Antibody variants against a carrier domain-containing protein

The starting design is an antibody Fv whose heavy chain (HC) and light chain (LC) sit across a loop and the neighbouring helices of a carrier domain-containing protein.

Starting design: VH: QVQLVQSGAEVKKPGASVKVSCKASGYNVTIFSIHWVRQAPGQGLEWMGRIGRHDRDRKYAPRLQDRVTMTRDTSTSTVYMELSSLRSEDTAVYYCARGGFFEGYGLAYWGQGTTVTVSS VL: DVVMTQSPLSLPVTLGQPASISCKSSQSLVDSFGYSLLNWFQQRPGQSPRRLIYEASNRDSGVPDRFSGSGSGTDFTLKISRVEAEDVGVYYCMQRFESPFTFGQGTRLEIK

Target, possibly one domain of the full protein: MTAGTEARSALRGRVAELVSGATDGELTGTELLADGGSLTALGVTSLAFLRLIDTVEEEFGIILDLDGPFRFLDDLDGLVDHIAELTGDGEDHG

Folding the sequences together gives this model.
């Protein structure tokens, strides 16, 4: 296991917490980490997605471009990968 | 329901500027992007650019980037498109359209259009 | 820029007959989740464009089921199974895979 894999695993855990918060705790971080399926299928509402978007942008200092490919929002690992790309393992911030 | 209402028709001379407004109702204008598309008489659709959910997130078509500016006034839920140094080729109907995610994605909602005529 | 090429540009059709419109992109429009980011729009005379199909094959709410989209990657088709008088207008494909978003030239559908 590489340092990048451990960093991604930590990021995945943090993002799961942010998703849980966006649902007001209706989905737990543990459920999200165990279930890799569609967030919509798990019951995440459009309003919860809007909260999630705002929280992710604030937490990671990024802008999510939703006009192109946006399906990363509906999948925990897709969202994690997208955040990692935008932060560039910290390289793109600085 | 999402509605996009645009400002009225404009007649301009070459070299002038035009600023078209697009007022959004039924959603917070800071949540989704607003795109601008124009259509010259008898011609197809040309994407001009968009302003994203953040003011610094603006993208313009390369052909127009030196002449187009898009801004937002969140207090009135209004987006503006300004095109400068007008030429007769800029005569067109200008549409705003909402970007978004999920089912509203990819220009699902369009304004009624604003006719801009550039003539000497 | 992604070039979108429609054919035919003019499509006269007899009422009740099928119509088929081709749209080809200069590059793949498939995202990392396997979705083709291609939309179809209809513009009736004197009206704003209306989205008919999103992501190549998904019909918008309120769009009659005689409209269908198919294709993936670079080759896409819009079909109307039985053309009605209200279908007169210009049809555009648009890619939203990357900026700038680009449209095909349009296909003018007319009743002959």
């Amino acid at each position: 296991m590489t340092a990048g894999t451990e960093a991604r695993s930590a990021l995945r855990g943090r993002v799961a917490e942010l998703v849980s918060g966006a649902t007001d705790g209706e989905l737990t971080g543990t459920e999200l980490l165990a279930d890799g399926g569609s967030l919509t299928a798990l019951g995440v509402t459009s309003l919860a997605f809007l909260r999630l978007i705002d929280t992710v942008e604030e937490e990671f200092g990024i802008i999510l471009d939703l006009d192109g490919p946006f399906r990363f929002l509906d999948d925990l690992d897709g969202l994690v990968d997208h955040i990692a790309e935008l932060t560039g393992d910290g390289e793109d911030h600085g | 329901q999402v509605q996009l209402v645009q400002s009225g028709a404009e007649v301009k001379k070459p070299g002038a500027s035009v600023k078209v407004s697009c007022k959004a109702s039924g959603y917070n204008v800071t949540i989704f992007s607003i795109h601008w598309v124009r259509q010259a008489p008898g011609q197809g659709l040309e994407w001009m650019g968009r302003i994203g959910r953040h003011d610094r997130d603006r993208k313009y078509a390369p052909r127009l980037q030196d002449r187009v500016t898009m801004t937002r006034d969140t207090s009135t839920s209004t987006v503006y498109m300004e095109l400068s140094s007008l030429r007769s080729e800029d005569t067109a109907v200008y549409y705003c359209a909402r970007g978004g995610f999920f089912e509203g994605y990819g220009l699902a909602y369009w304004g009624q259009g604003t006719t801009v005529t550039v003539s000497s | 820029d992604v070039v979108m090429t429609q054919s035919p540009l003019s499509l006269p059709v007899t009422l009740g007959q099928p119509a088929s419109i081709s749209c080809k992109s200069s590059q793949s429009l498939v995202d990392s989740f396997g979705y083709s980011l291609l939309n179809w729009f209809q513009q009736r005379p004197g009206q704003s464009p209306r989205r008919l199909i999103y992501e190549a094959s998904n019909r918008d709410s309120g769009v009659p089921d005689r409209f269908s989209g198919s294709g993936s990657g670079t080759d896409f088709t819009l079909k109307i199974s039985r053309v009605e008088a209200e279908d007169v207008g210009v049809y555009y494909c648009m890619q939203r895979f990357e900026s700038p978003f680009t449209f095909g030239q349009g296909t003018r559908l007319e009743i002959k």

The structures are computed rather than measured, as is every verdict on whether a change strengthens, weakens or maintains binding. Numbering runs sequentially along each chain and follows no antibody scheme. Binder residues carry HC or LC; unprefixed residues are the target's.

On the target loop, HC R50 forms salt bridges with D65 and D67, HC K59 pairs with D65, and HC S33 and HC H35 hydrogen-bond to D67. HC R53 and HC H54 engage E57 on a helix. The aromatic residues of CDR-H3 cover a hydrophobic patch around F49, I53, L66 and F70, while the light chain follows the stretch from D67 to D75. Each variant is made from and compared with the reference, the best design so far, beginning with this one.

1. HC D57I with HC F102G is predicted to bind far worse. In the reference, HC D57 lies against I63 and HC F102 covers F49 and F70. The variant cannot be placed reliably, so its contacts are unknown. Glycine removes a ring and loosens the backbone, and isoleucine removes a charge; either could be responsible.

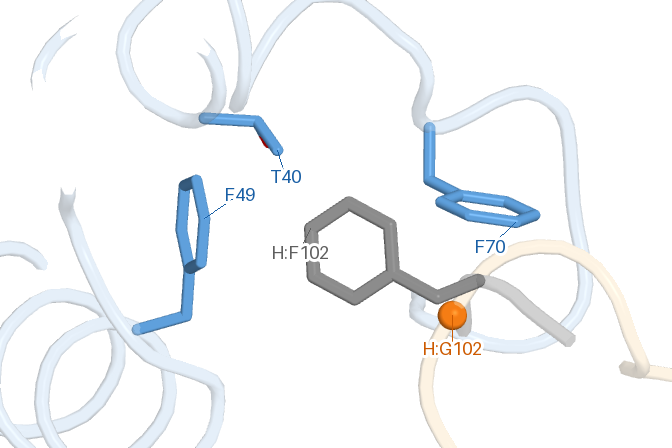
HC F102G near target T40, F49 and F70, with the old side chain in gray, the new residue in orange and the target's residues in blue. The close-ups each come from a single predicted structure, whose polar contacts are dashed; a bond that most other predictions lack is treated as absent in the text.

2. LC F33Y is predicted to bind better and becomes the reference. The ring still rests on R71 and F72, and its new hydroxyl hydrogen-bonds to D75, which phenylalanine only touches. Tyrosine plausibly suits this mixed surface by keeping the packing while offering the acid a polar partner.

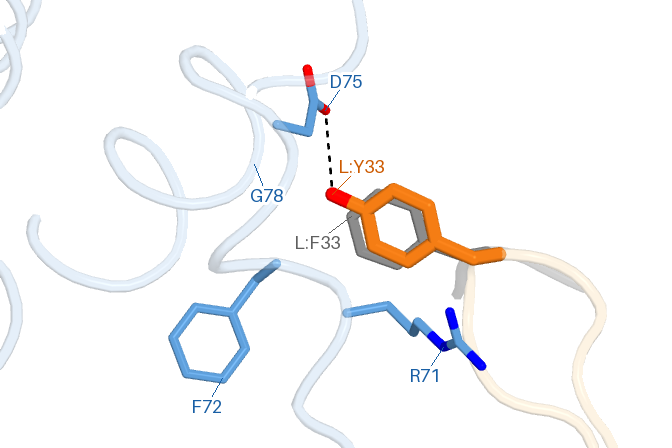
LC F33Y beside target R71, F72 and D75.

3. With HC Y105F and LC R96N, the design is predicted to bind better, and both changes are carried forward. HC F105 stays against F70 without the hydroxyl. LC N96 keeps a hydrogen bond to the D67 backbone but gives up arginine's contacts with G68 and F70. Nearby, HC F101 leaves L50, and HC F102 moves from F49 to S46. Less polar surroundings may suit F70, though neither change can be credited alone.

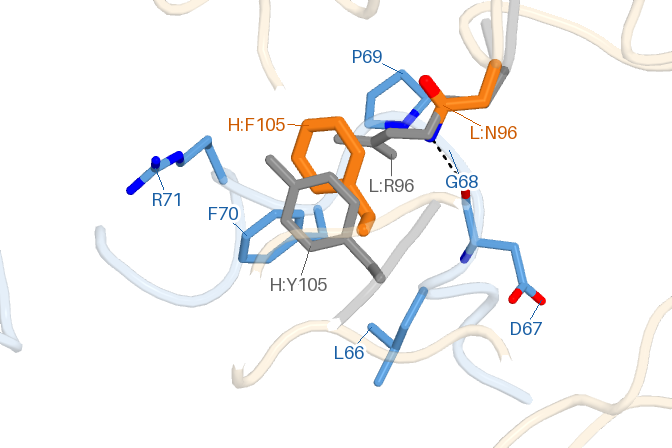
LC R96N and HC Y105F around target D67, G68 and F70.

4. Combining HC F102A with LC L37Y leaves predicted binding about the same, so neither is kept. Alanine loses the contact with S46. Tyrosine extends leucine's P69 contact to G68 and F70 and hydrogen-bonds to the F70 backbone, while LC D31 slips off P69. Gains and losses may cancel, or each may matter little.

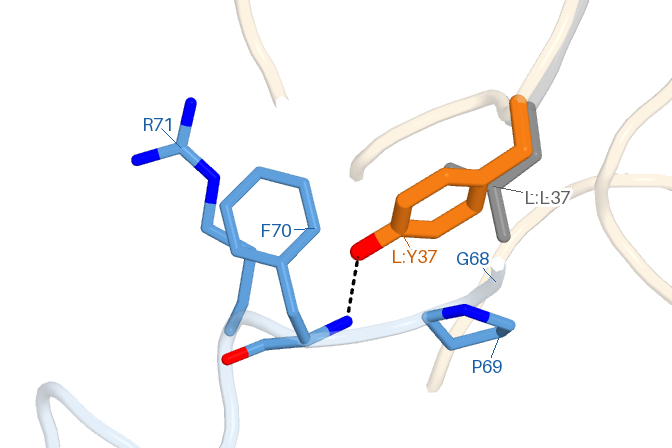
LC L37Y alongside target G68, P69 and F70.

5. LC F101K is predicted to bind about as well as the reference, which stands. Lysine touches D67, as the ring does, and adds a hydrogen bond to its backbone; HC F102 also regains F49. However, LC N96 loses its own bond to that backbone, suggesting an exchange of donors with little net benefit.

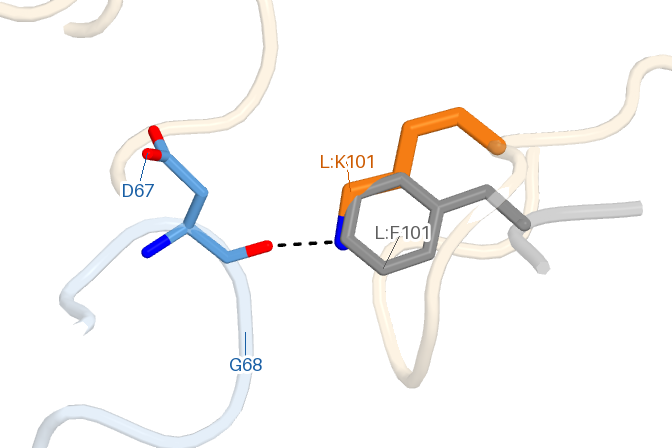
LC F101K next to target D67 and G68.

6. The variant carrying HC D57N and LC L37Q is predicted to bind far worse and is dropped. The original residues touch I63 and P69 respectively, and no dependable arrangement emerges for their replacements. Neutralizing the aspartate may disturb the basic CDR-H2 loop, or polar glutamine may sit poorly against proline.

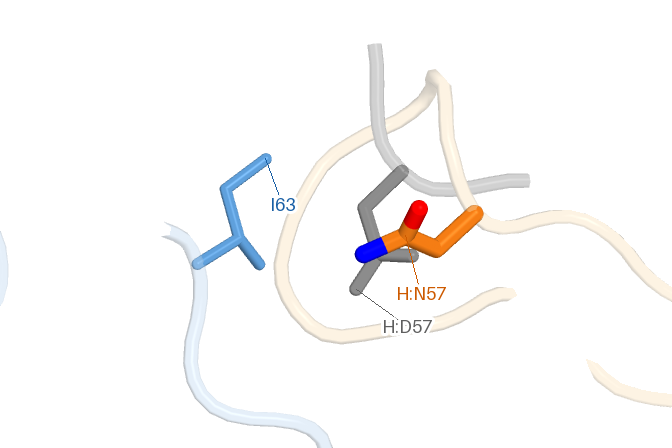
HC D57N near target I63.

7. HC F101I makes little difference to predicted binding and is not retained. Phenylalanine reaches F49, I53 and L73, whereas the shorter, branched isoleucine only grazes I53 and L66. The contacts do not explain why so much packing can be spared.

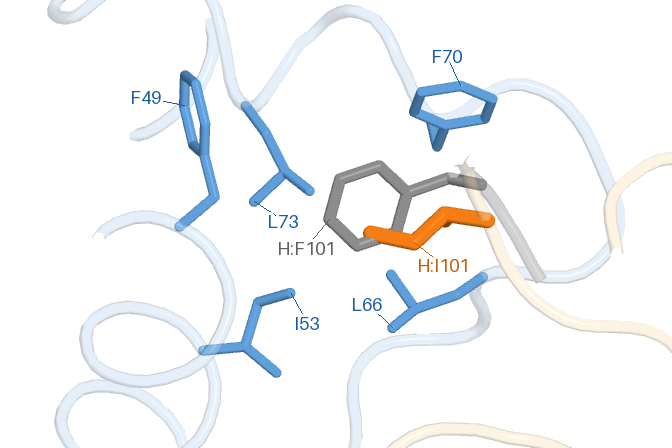
HC F101I among target F49, I53, L66 and L73.

8. HC D57F together with HC F105R gives a design predicted to bind far worse, and the reference holds. The old residues meet I63 and F70 respectively; the new complex is too uncertain to read. Arginine may be unwelcome beside F70. Yet variants 1 and 6 also replace HC D57, which casts suspicion on losing that aspartate without isolating it.

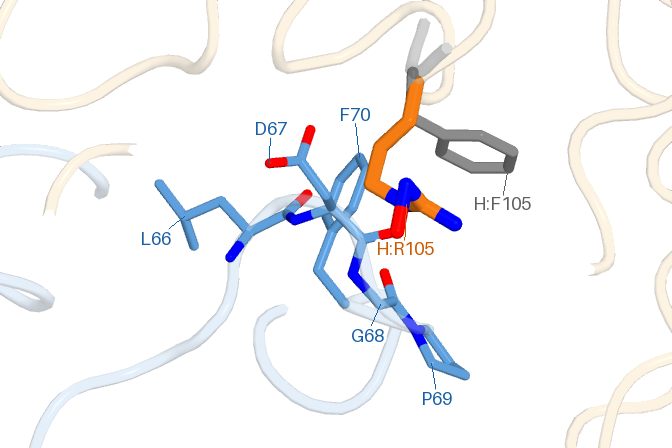
HC F105R by the target loop from L66 to F70.

9. For HC F101M, predicted binding is essentially unchanged, and phenylalanine stays. Methionine keeps I53 and L73, loses F49 and picks up L66 and F70. Taken with variant 7, this suggests that the patch accepts hydrophobic side chains of several shapes.

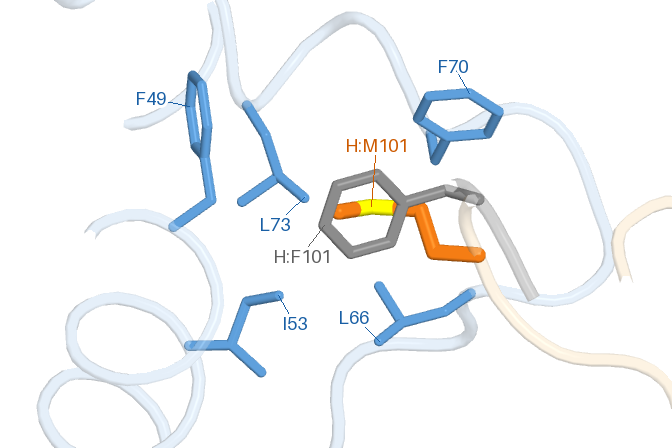
HC F101M facing target I53, L66, F70 and L73.

10. HC F102R is predicted to bind much like the reference and is not adopted. Arginine preserves the S46 contact, reaches F49 and hydrogen-bonds to T40. Since alanine is also tolerated in variant 4, this position seems permissive, perhaps because it lies at the edge of the patch.

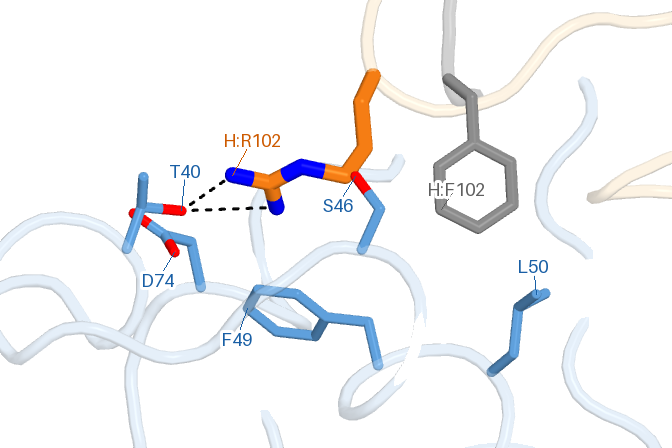
HC F102R near target T40, S46 and F49.

11. Pairing HC R50Y with LC Y35F yields a variant predicted to bind worse, so it is set aside. HC Y50 merely brushes D65 and D67, where arginine forms salt bridges. LC F35 still lies against R71, while HC F101 gains L50 and HC F102 gains F49. The lost charge pairing is the likelier cause, although the changes are not separated.

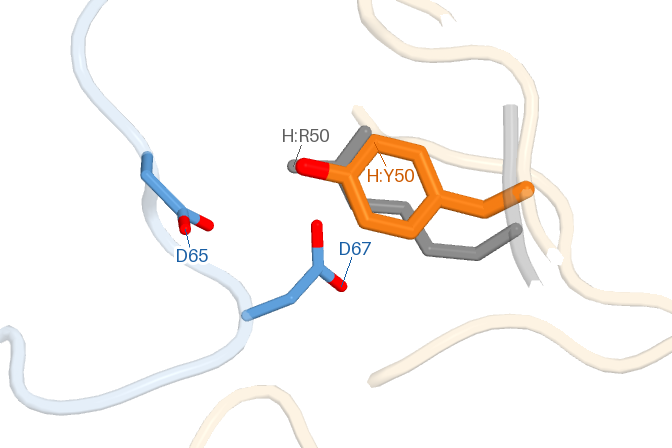
HC R50Y opposite target D65 and D67.

12. HC I31Y plus HC F101M comes out about level in predicted binding, leaving the reference in place. Tyrosine loses isoleucine's contact with L50 and finds no lasting partner. Methionine keeps L73 but trades F49 and I53 for L66, and the HC G100 backbone gains a hydrogen bond to D67. Contact between HC position 31 and L50 appears dispensable in this setting.

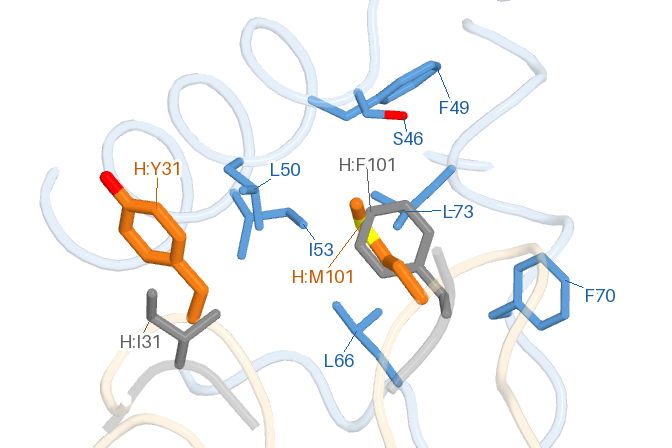
HC I31Y and HC F101M with target L50, I53, L66 and L73.

13. With HC S33R and HC K59H, the Fv is predicted to bind far worse, and both are discarded. In the reference, serine hydrogen-bonds to D67 and lysine pairs with D65. No trustworthy placement is found for the variant. Arginine may crowd a space that fits serine, and the shorter, mostly neutral histidine may fail to hold D65.

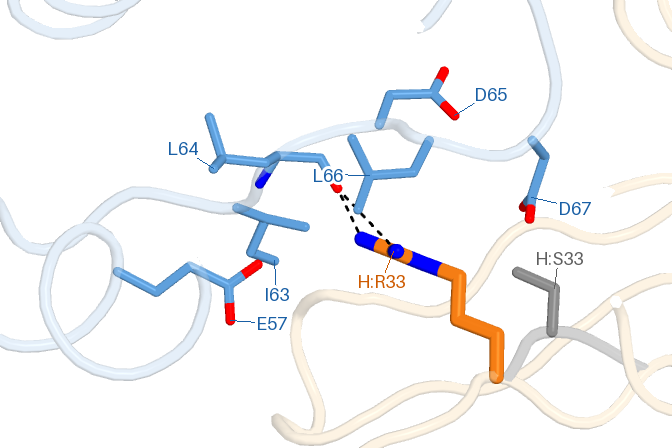
HC S33R near target E57, D65 and D67.

14. HC H35N with LC Y33M is predicted to bind about equally well and is not carried forward. Asparagine preserves histidine's hydrogen bond to D67 with less packing. Methionine still touches R71, F72 and D75 but lacks tyrosine's hydrogen bond, so that bond seems inessential here. Elsewhere, HC F102 gains F49, HC H54 loses I63 and LC F97 loses P69.

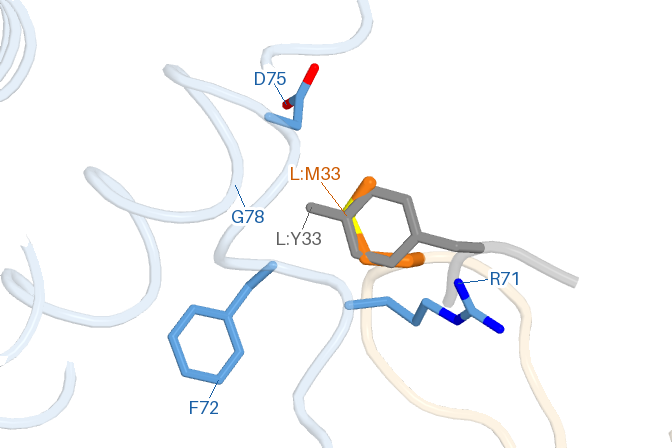
LC Y33M beside target R71, F72 and D75.

15. HC R50G is predicted to bind worse, and arginine stays. Glycine gives up the salt bridges to D65 and D67 and makes no stable contact. HC F102 shifts from S46 to F49 and F70, and HC F105 reaches D67, apparently without compensating. This lone change directly supports a role for arginine against the acidic loop.

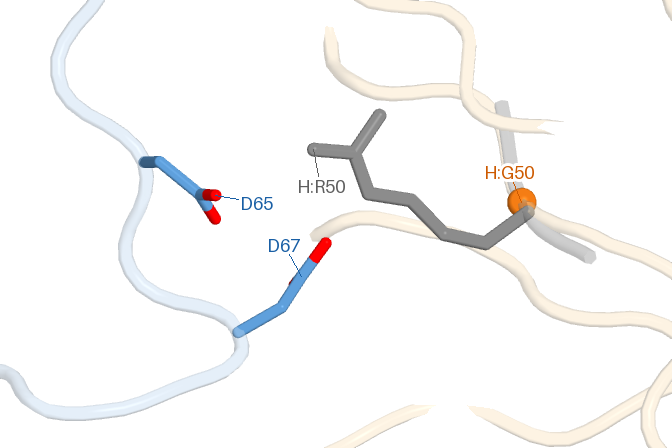
HC R50G with target D65 and D67.

16. HC I31D and LC F101Q together are predicted to bind better, giving a new reference. Aspartate touches L50, as isoleucine does. Glutamine replaces ring packing against D67 with a hydrogen bond to its backbone, which LC N96 gives up. HC F101 gains L50, and HC F102 moves from S46 to F49 and F70. Fuller coverage of the hydrophobic patch may help, but neither change is isolated, and a similar donor exchange brings no gain in variant 5.

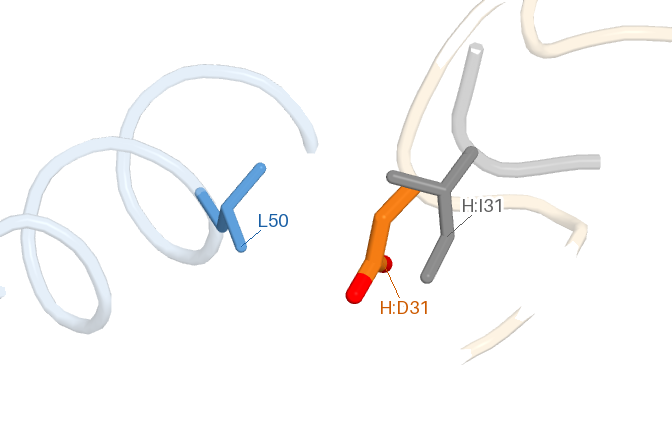
HC I31D next to target L50.

17. HC R50K combined with LC D31G is predicted to bind worse and is not kept. Lysine maintains the salt bridges to D65 and D67, while glycine loses aspartate's contact with P69. LC E55 gains F70, and HC F105 leaves D67. Lysine may be an imperfect substitute for arginine's broad guanidinium group, or the cost may lie in the light chain.

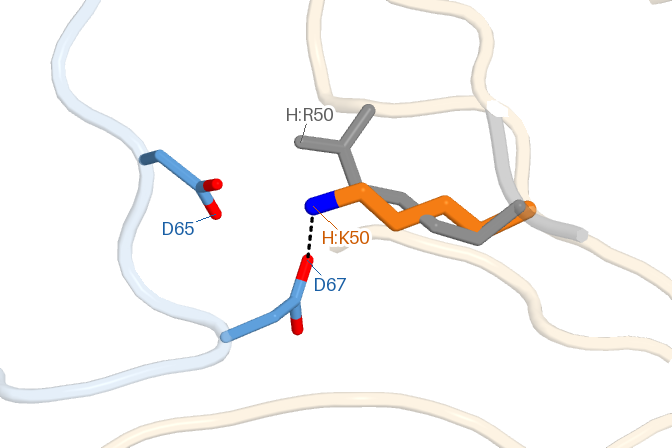
HC R50K facing target D65 and D67.

The best design overall is variant 16, predicted to bind far better than the start, with a confidently modelled interface. It carries HC I31D, HC Y105F, LC F33Y, LC R96N and LC F101Q.

Final design: VH: QVQLVQSGAEVKKPGASVKVSCKASGYNVTDFSIHWVRQAPGQGLEWMGRIGRHDRDRKYAPRLQDRVTMTRDTSTSTVYMELSSLRSEDTAVYYCARGGFFEGFGLAYWGQGTTVTVSS VL: DVVMTQSPLSLPVTLGQPASISCKSSQSLVDSYGYSLLNWFQQRPGQSPRRLIYEASNRDSGVPDRFSGSGSGTDFTLKISRVEAEDVGVYYCMQNFESPQTFGQGTRLEIK

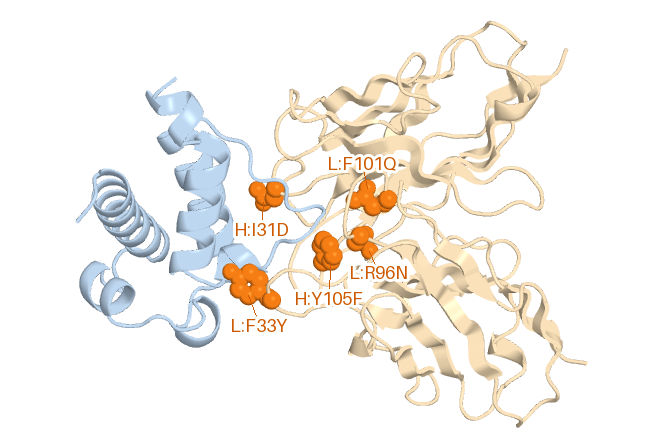
The whole final complex, with the target pale blue, the binder pale orange and side chains that differ from the start as orange spheres.

The predictions favor a binder that surrounds the target's D65 and D67 with positive charges and hydrogen-bond donors. Arginine at HC 50 has the clearest support. It is accompanied by lysine at HC 59, a small serine at HC 33, histidine or asparagine at HC 35, and glutamine at LC 101 reaching the D67 backbone. HC R53 extends the charge pairing to D54 and E57, and LC E55 meets R71.

Around F70, they favor hydrophobic cover: phenylalanine at HC 105 together with a short, neutral asparagine at LC 96, and a nonpolar side chain at HC 101, which need not be aromatic. At LC 33, tyrosine is preferred to phenylalanine against R71, F72 and D75, although its hydrogen bond is absent from the final model. HC 31 and HC 102 accept varied chemistry.

The predictions argue against replacing HC R50. On the weaker evidence of paired changes, they also discourage removing HC D57, enlarging HC S33 while replacing HC K59, placing arginine at HC 105 or glutamine at LC 37, and introducing glycine at HC 102 or LC 31.